# Editing an antibody Fv against a PqqD family protein

The target is a PqqD family protein from Methylococcus, possibly a single domain of it. Its site combines strands, loops and an adjoining helical surface. The binder is an antibody Fv with a heavy chain (HC) and a light chain (LC).

Target sequence: MTEETGLSNYRTIAIPEPVVFEKVGEETVLLNLDTGFYFGLNPVGSRMWELLVATKNPASVLASMREEYDVDDDVLERDLANLIRDLAEKKLIELE

Starting design: VH: QVQLLESGGGLVQPGRSLRLSCAASGFTVNDNSMHWVRQPPGKGLEWVSGSIIFSDDLVYADSVKGRFTISRDSAKNSLHLQMNSLRVEDTALYYCAKDIELRDGDQFYIFTLAIWGQGTMVTVSS VL: AIRMTQSPSSLSASVGDRVTITCRASQSVDDYLNWYQQKPGKAPNLLIYATSSLESGVPSRFSGSGSGTDFTLTISSLQPEDFATYYCQQYGSKLLTFGGGTKVEIK

Here is the predicted structure of the unmutated complex.
């Protein structure tokens, strides 16, 4: 499986009901009320989260990020794929 | 420049109440997760209560639930612990503590207790 | 609440010794475990967060390892300033808990 195909395996995501979040400055704080874990996202991760919440579609998030950031496409795709994996492991999203 | 200063400790009889205060400087209490942690003389640390940023949830250790109330005062930039129905086993040095953000990977931060005050001593005795 | 069992409760060691302290959780806390150092009359200081990550300014002789329920703090070569009490603390739940502490004394 190449880097270019890893993100395409995630057609939609869901945000579990107990997950709450709030933007604080340019960062986001996320809390899962069932687990009690809470985490912060830096400004780039916060923007990816906003787009994930709005679209629930990783491909749409990547397209928007490419328009907003001057970064190599493969780096941006890898960062988004890693974020999605980490969010799922932290029980902040569900993969569908 | 970030500082926490606890006050309000003292000697009280069992069944009485005390209110602890924690004056914060160098940051805004409402924008940060804050905690009370206690340490009985010669013994270990015990987390007492926490107030998590942006959440209305107030969290308490089982040993104090129903008797203690954590709160924030945005006007004074302070954290408080109202301690009712005090018992001898509540005797301890009470610390105020603040979470800090610690980098965990590329985009994530975790939060953990890292900035502590000097503590205020509460002695519950007949 | 998740119970943290720390051992030993105390130990005596010489400067230069390798010191190992263990911490066991009553249920999995993944890697959400901190280590603190406390010197007499002082508030605790964070040494290690997320099991193995050193806080800024902490000497490299400190290391942490483990996962799930079993965790270890190691001091590879004990120094005079390392004589203190050490606590583990889990944050794998919203009810935070500390281990009972390990006092490291001069032999």
């Amino acid at each position: 499986m190449t880097e270019e195909t890893g993100l395409s395996n995630y057609r939609t995501i869901a945000i579990p009901e107990p997950v709450v979040f709030e933007k604080v400055g340019e960062e986001t704080v996320l809390l899962n009320l069932d687990t009690g874990f809470y985490f912060g996202l830096n400004p780039v991760g916060s923007r990816m989260w906003e787009l994930l919440v709005a679209t629930k579609n990783p491909a749409s998030v990547l397209a928007s990020m490419r328009e907003e950031y001057d970064v190599d496409d493969d780096v941006l795709e890898r960062d988004l794929a890693n974020l999605i994996r980490d969010l799922a492991e932290k029980k902040l999203i569900e993969l569908e | 420049q970030v500082q926490l200063l606890e006050s309000g400790g003292g000697l009280v009889q069992p069944g009485r109440s005390l209110r602890l205060s924690c004056a914060a400087s160098g940051f805004t209490v409402n924008d940060n997760s804050m905690h009370w942690v206690r340490q009985p003389p010669g013994k270990g640390l015990e987390w007492v209560s926490g107030s998590i940023i942006f959440s209305d949830d107030l969290v308490y250790a089982d040993s104090v639930k129903g008797r203690f109330t954590i709160s924030r005062d945005s006007a004074k930039n302070s954290l408080h612990l109202q301690m009712n129905s005090l018992r001898v086993e509540d005797t301890a040095l009470y610390y105020c503590a603040k979470d800090i953000e610690l980098r965990d990977g590329d985009q994530f931060y975790i939060f953990t207790l890292a900035i502590w005050g000097q503590g205020t001593m509460v002695t519950v005795s007949s | 609440a998740i119970r943290m069992t720390q051992s030993p409760s105390s130990l005596s060691a010489s400067v230069g010794d390798r010191v190992t302290i263990t911490c066991r959780a009553s249920q999995s806390v993944d890697d959400y475990l901190n280590w603190y150092q406390q010197k007499p009359g002082k508030a605790p200081n964070l040494l290690i967060y997320a099991t193995s990550s050193l806080e800024s300014g902490v000497p490299s002789r400190f290391s942490g390892s483990g996962s799930g329920t079993d965790f270890t703090l190691t001091i590879s070569s004990l120094q005079p300033e390392d004589f203190a009490t050490y606590y583990c603390q889990q944050y794998g739940s919203k009810l935070l808990t500390f281990g009972g502490g390990t006092k490291v004394e001069i032999k």

Numbering is sequential along each chain, not by an antibody scheme. Binder residues carry HC or LC, and unprefixed residues belong to the target. All structures and outcomes here are computed predictions, untested by experiment.

Initially, CDR-H3 lies along Y38 to N42 and reaches the helix bearing L83 and K90. CDR-H2 meets the strands around V20 and V29, while CDR-L1 touches F37 and F39. Each round edits the best design so far, called the reference, and is compared with it.

## 1. HC I53→R, D106→N and Q107→T

Together, HC I53→R, HC D106→N and HC Q107→T give a large predicted loss. In the reference, HC I53 grazes V24 and V29, HC D106 hydrogen-bonds to N42, and HC Q107 pairs with the N42 backbone while resting against L83. A short, branched threonine may fit that position poorly, but the variant has no reliable pose against which to check this.

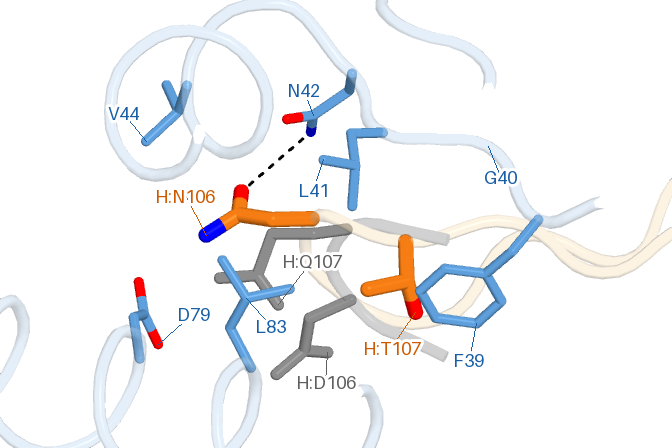
HC Q107→T and HC D106→N near N42, D79 and L83, with old side chains gray, new ones orange and target residues blue. Each close-up shows one of several predicted models, with close polar atoms joined by dashes; only those that persist from model to model count as bonds in the text.

## 2. HC F54→I and S55→K

Pairing HC F54→I with HC S55→K leaves predicted binding essentially unchanged. The isoleucine retains the phenylalanine's contacts with V20, F21, V29 and L31, exchanging E22 for L30. The lysine, replacing a serine that skims L31, lies against V20 and hydrogen-bonds to E22 through its backbone. This greasy patch apparently does not require an aromatic ring.

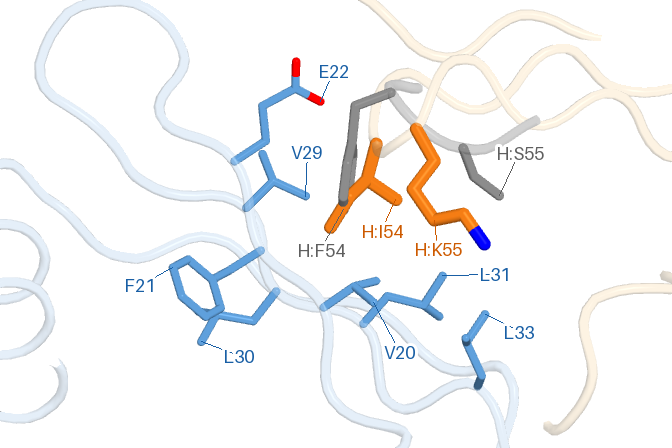
HC F54→I and HC S55→K beside V20, E22, V29 and L31.

## 3. HC D106→N and LC G92→Y

With HC D106→N and LC G92→Y, the Fv is expected to be a weaker binder. The asparagine keeps the bond to N42 and turns an unfavorable approach to acidic D79 into a hydrogen bond. The tyrosine, like the glycine, only brushes T35 and F37. These contacts do not explain the loss.

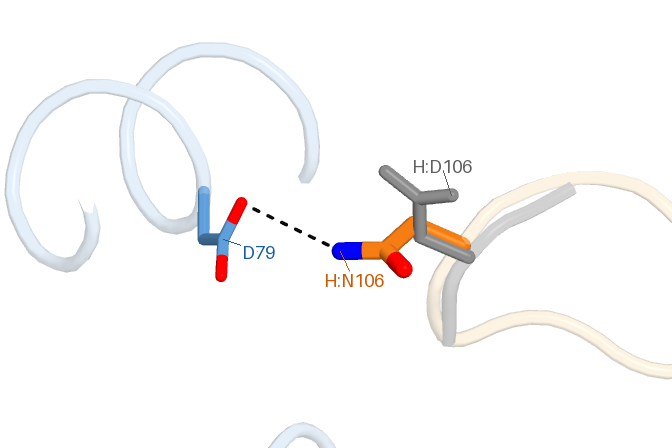
HC D106→N next to D79.

## 4. HC F54→I and D57→I, LC S93→R

Combining HC F54→I, HC D57→I and LC S93→R brings a predicted gain, and this design becomes the reference. HC I54 covers V20, V29, L30 and L31, while HC I57 removes a charge near L33 and lightly touches L31 as well. Where LC S93 made only glancing contact, arginine lies against F37 and hydrogen-bonds to the backbones of T35 and G36. The HC S55 backbone also gains a bond to E22.

Since HC F54→I was part of an unchanged result in round 2, the other edits are the likelier contributors, though neither is isolated.

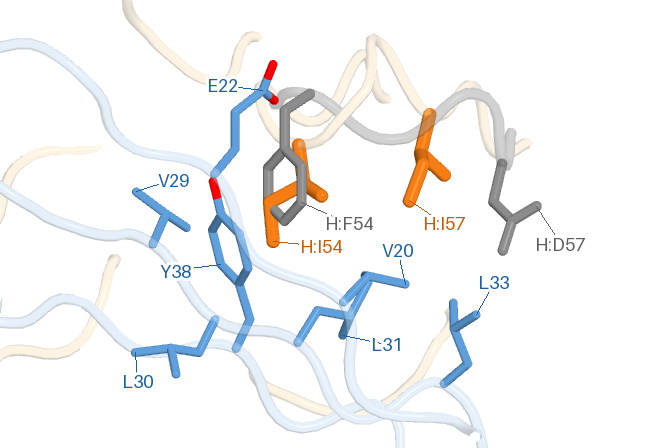
HC F54→I and HC D57→I among V20, V29, L31 and L33.

## 5. HC E101→I and F111→V

A large predicted loss follows HC E101→I with HC F111→V. No dependable pose emerges. Removing HC E101 should relieve repulsion from E27, so suspicion falls on HC F111, whose ring spans V29, Y38, F39 and G40. Valine is probably too small to cover that surface.

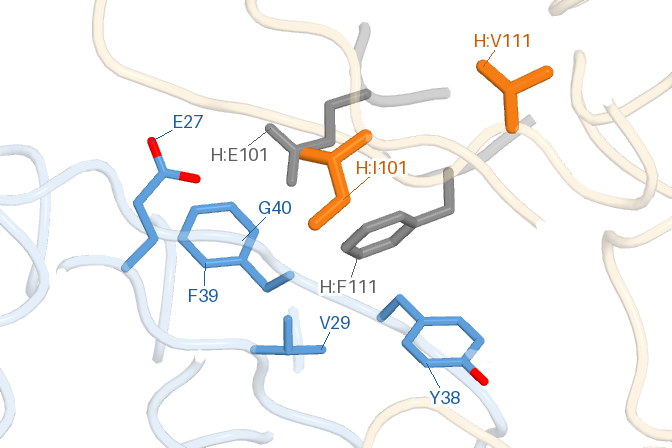
HC F111→V and HC E101→I near E27, V29 and Y38 to G40.

## 6. HC Y109→N and F111→T, LC G92→D

The variant carrying HC Y109→N, HC F111→T and LC G92→D is expected to be a much weaker binder. Its pose shifts: HC N109 pairs with the backbone of Y38 instead of G40, HC T111 scarcely reaches the target, and LC D92 loses the glycine's backbone bond to F37. The HC D104 salt bridge to K90 and the HC Q107 pairing with N42 also disappear. The aromatic rings may help hold CDR-H3 in register.

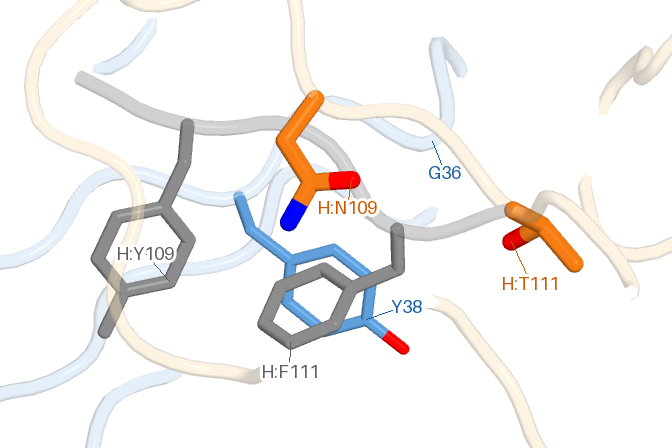
HC Y109→N and HC F111→T near G36 and Y38, with the reference superposed on the variant's pose.

## 7. LC Y32→G and G92→S

LC Y32→G and LC G92→S produce a large predicted loss. In the reference, LC Y32 rests on F37 and F39 and hydrogen-bonds to K90, none of which a glycine can reproduce. Serine might also disturb the backbone bond between LC G92 and F37. Both explanations are tentative, since the pose is unresolved.

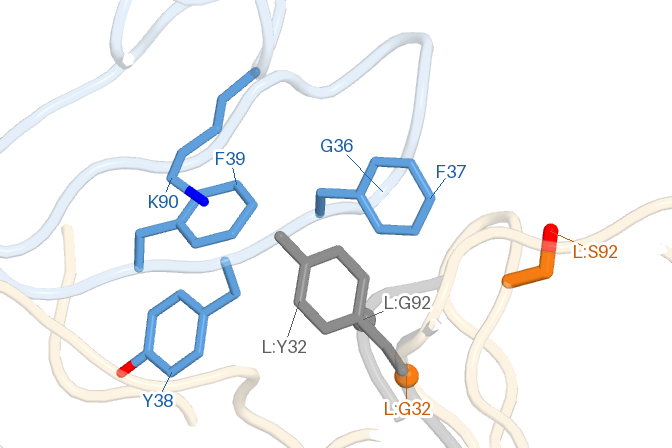
LC Y32→G and LC G92→S near F37, F39 and K90, with the variant superposed on the reference pose.

## 8. HC I54→Q and D106→L, LC Y32→Q

Making HC I54→Q, HC D106→L and LC Y32→Q is expected to yield a far weaker binder. The model cannot place it with confidence. Polar glutamines replace both the isoleucine on the V20 and V29 patch and the tyrosine on F37 and F39, plausibly weakening each contact. HC D106 only skims N42 and N82 in this reference, so the leucine's effect is unclear.

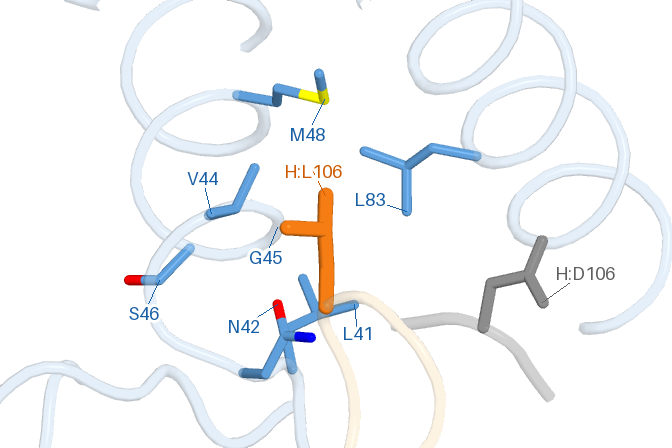
HC D106→L near N42, V44 and L83, with the variant superposed on the reference pose.

## 9. HC I54→M, LC G92→A and K94→T

HC I54→M, LC G92→A and LC K94→T amount to no appreciable predicted change, so the reference stands. Methionine keeps V20 and V29, trading L30 and L31 for F21 and E22. Alanine touches F37 in place of the glycine's backbone bond. Threonine gives up the lysine's contacts with L33 but meets Y38 and pairs with the G36 backbone. These exchanges may simply balance.

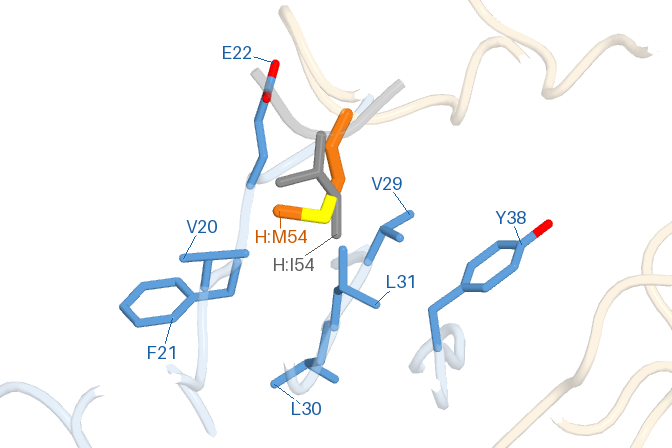
HC I54→M beside V20, F21, E22 and V29.

## 10. HC I52→Y and D106→F, LC Y32→N

The predicted loss from HC I52→Y, HC D106→F and LC Y32→N is large. Again, no credible pose is found. Tyrosine may crowd Y38, against which HC I52 already sits, and phenylalanine adds bulk near N42. Asparagine is probably too short and polar to replace the LC Y32 ring on F37 and F39.

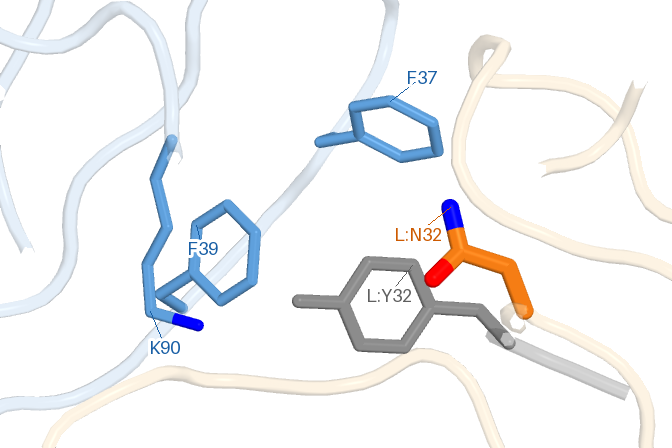
LC Y32→N near F37, F39 and K90, with the variant superposed on the reference pose.

## 11. HC Y109→R, LC Y32→D and Y91→F

Introducing HC Y109→R, LC Y32→D and LC Y91→F results in a large predicted loss. The arginine keeps the backbone pairing with G40 and adds a salt bridge to E27, while LC F91 newly reaches Y38. However, LC D32 retains only F39, giving up F37 and K90. HC D104 also parts from K90, and HC Q107 from L83. The new contacts seemingly cannot compensate for a looser hold on the helix.

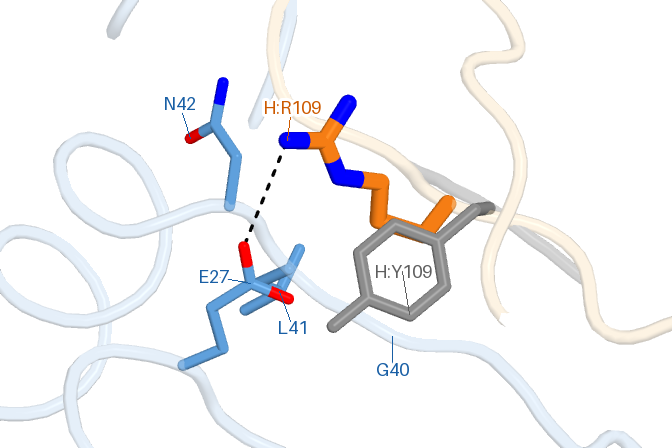
HC Y109→R beside E27, G40, L41 and N42.

## 12. HC Q107→K, LC V29→E and Y32→Q

HC Q107→K, LC V29→E and LC Y32→Q make for a much weaker predicted binder. The Fv docks differently. HC K107 leaves N42, G45 and L83, LC Q32 leaves F37, F39 and K90, and both merely graze Y38. LC E29 stays marginal to F37, as the valine was. Changing two well-engaged residues at once probably destabilizes the original arrangement.

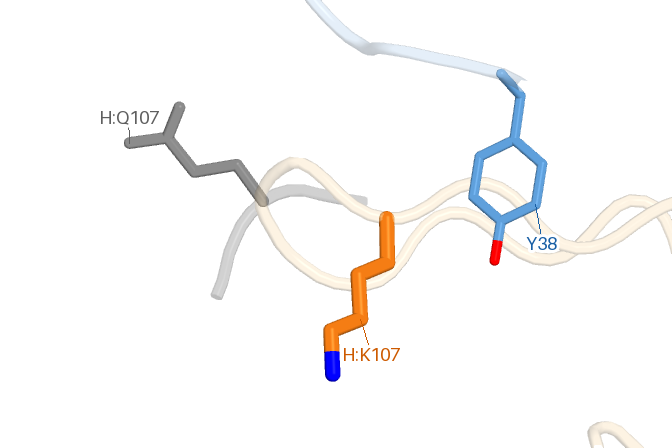
HC Q107→K near Y38, with the reference superposed on the variant's pose.

## 13. HC S33→D and S55→K

With HC S33→D and HC S55→K, the Fv is expected to be a stronger binder and becomes the reference. Aspartate preserves the serine's hydrogen bond to Y38 and also lies against that residue. Lysine keeps the backbone bond to E22 and extends over V20 and E22, where its charge may suit the acidic surroundings. Elsewhere, HC Q107 gains a further bond to N42. HC S55→K brought no net gain in round 2, so the benefit may come from the aspartate or depend on context.

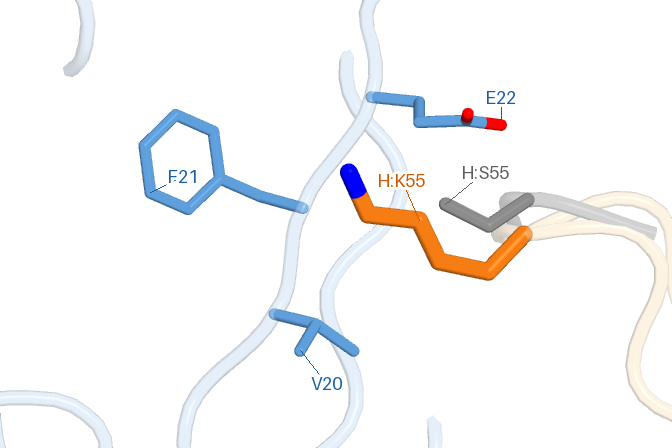
HC S55→K alongside V20, F21 and E22.

## 14. HC Y109→A and F111→Y

HC Y109→A combined with HC F111→Y gives a predicted loss. Alanine maintains the backbone pairing with G40 but no longer covers N42, and HC Q107 loses its extra bond to N42. HC Y111 preserves the contacts with Y38 to G40 and reaches V29. The missing HC Y109 ring is therefore the more plausible cause.

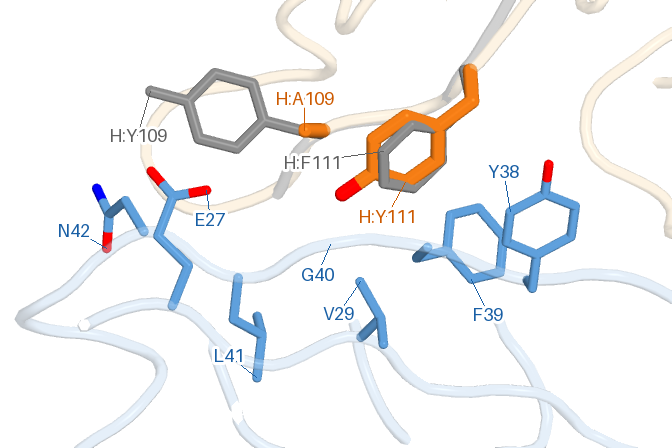
HC F111→Y and HC Y109→A along V29 and Y38 to N42.

## 15. HC Q107→D and F111→V

A much weaker binder is expected from HC Q107→D with HC F111→V. Its pose is too uncertain to interpret. In the reference, HC Q107 hydrogen-bonds to N42 and the G45 backbone while contacting V44 and L83. Aspartate is shorter and would put negative charge near D79, while valine again removes the ring covering Y38 to G40.

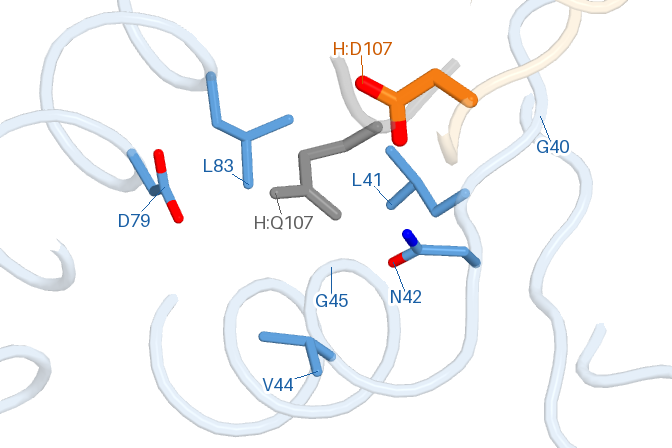
HC Q107→D near N42, G45, D79 and L83.

## 16. HC I52→L and I53→R, LC K94→L

HC I52→L, HC I53→R and LC K94→L deliver a predicted gain, and all are carried forward. HC L52 stays on Y38, and HC R53 keeps V29 while releasing V24. LC L94 retains the lysine's L31 contact and G36 backbone pairing, and now also nestles against G36 and Y38. With HC I57 settling onto L31, better nonpolar coverage is a reasonable explanation. The presence of HC R53 here suggests that the loss in round 1 arose mainly in CDR-H3.

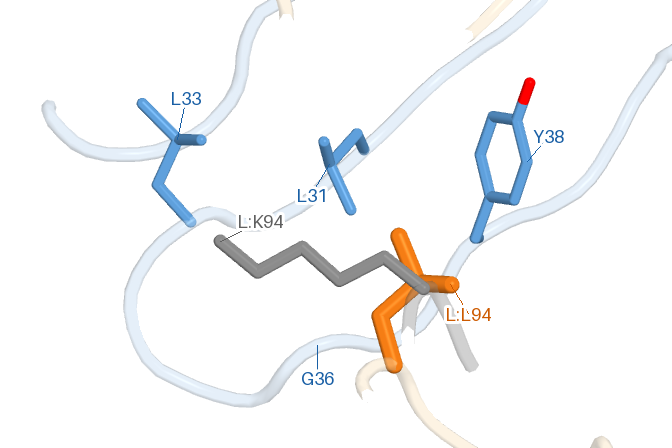
LC K94→L among L31, L33, G36 and Y38.

## What the target wants from a binder

The round 16 design is the best overall, with a confidently modelled interface and a large predicted gain over the start. It carries HC S33→D, I52→L, I53→R, F54→I, S55→K and D57→I, together with LC S93→R and K94→L.

Final design: VH: QVQLLESGGGLVQPGRSLRLSCAASGFTVNDNDMHWVRQPPGKGLEWVSGSLRIKDILVYADSVKGRFTISRDSAKNSLHLQMNSLRVEDTALYYCAKDIELRDGDQFYIFTLAIWGQGTMVTVSS VL: AIRMTQSPSSLSASVGDRVTITCRASQSVDDYLNWYQQKPGKAPNLLIYATSSLESGVPSRFSGSGSGTDFTLTISSLQPEDFATYYCQQYGRLLLTFGGGTKVEIK

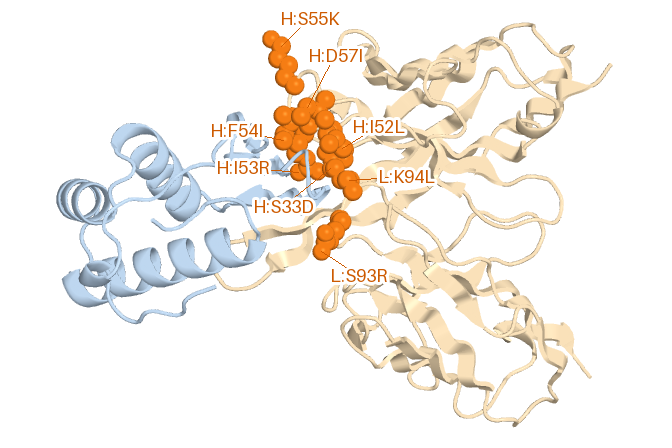
The final complex, with the target pale blue, the binder pale orange and side chains that differ from the start as orange spheres.

The predictions favor leaving CDR-H3 intact. HC Q107 and HC Y109 pair with the backbones of N42 and G40, HC F111 covers V29 and Y38 to G40, and HC D104 forms a salt bridge with K90. HC F108, never edited, sits among F39, L41, L83 and L87. Aromatic side chains appear preferred at HC 109, HC 111 and LC 32, the last resting on F39.

Predicted gains come from around this core. The favored designs place aliphatic side chains at HC 52, HC 54, HC 57 and LC 94, facing V20, V29, L31 and Y38. They also offer Y38 a hydrogen-bonding partner at HC 33, and lay long basic side chains against V29 (HC 53), E22 (HC 55) and F37 (LC 93).

The predictions argue against replacing the core aromatics with small or polar residues, substituting HC Q107, or accepting a new salt bridge at the cost of established contacts. Because every round combines edits, these preferences are inferred from patterns across variants rather than shown for single residues.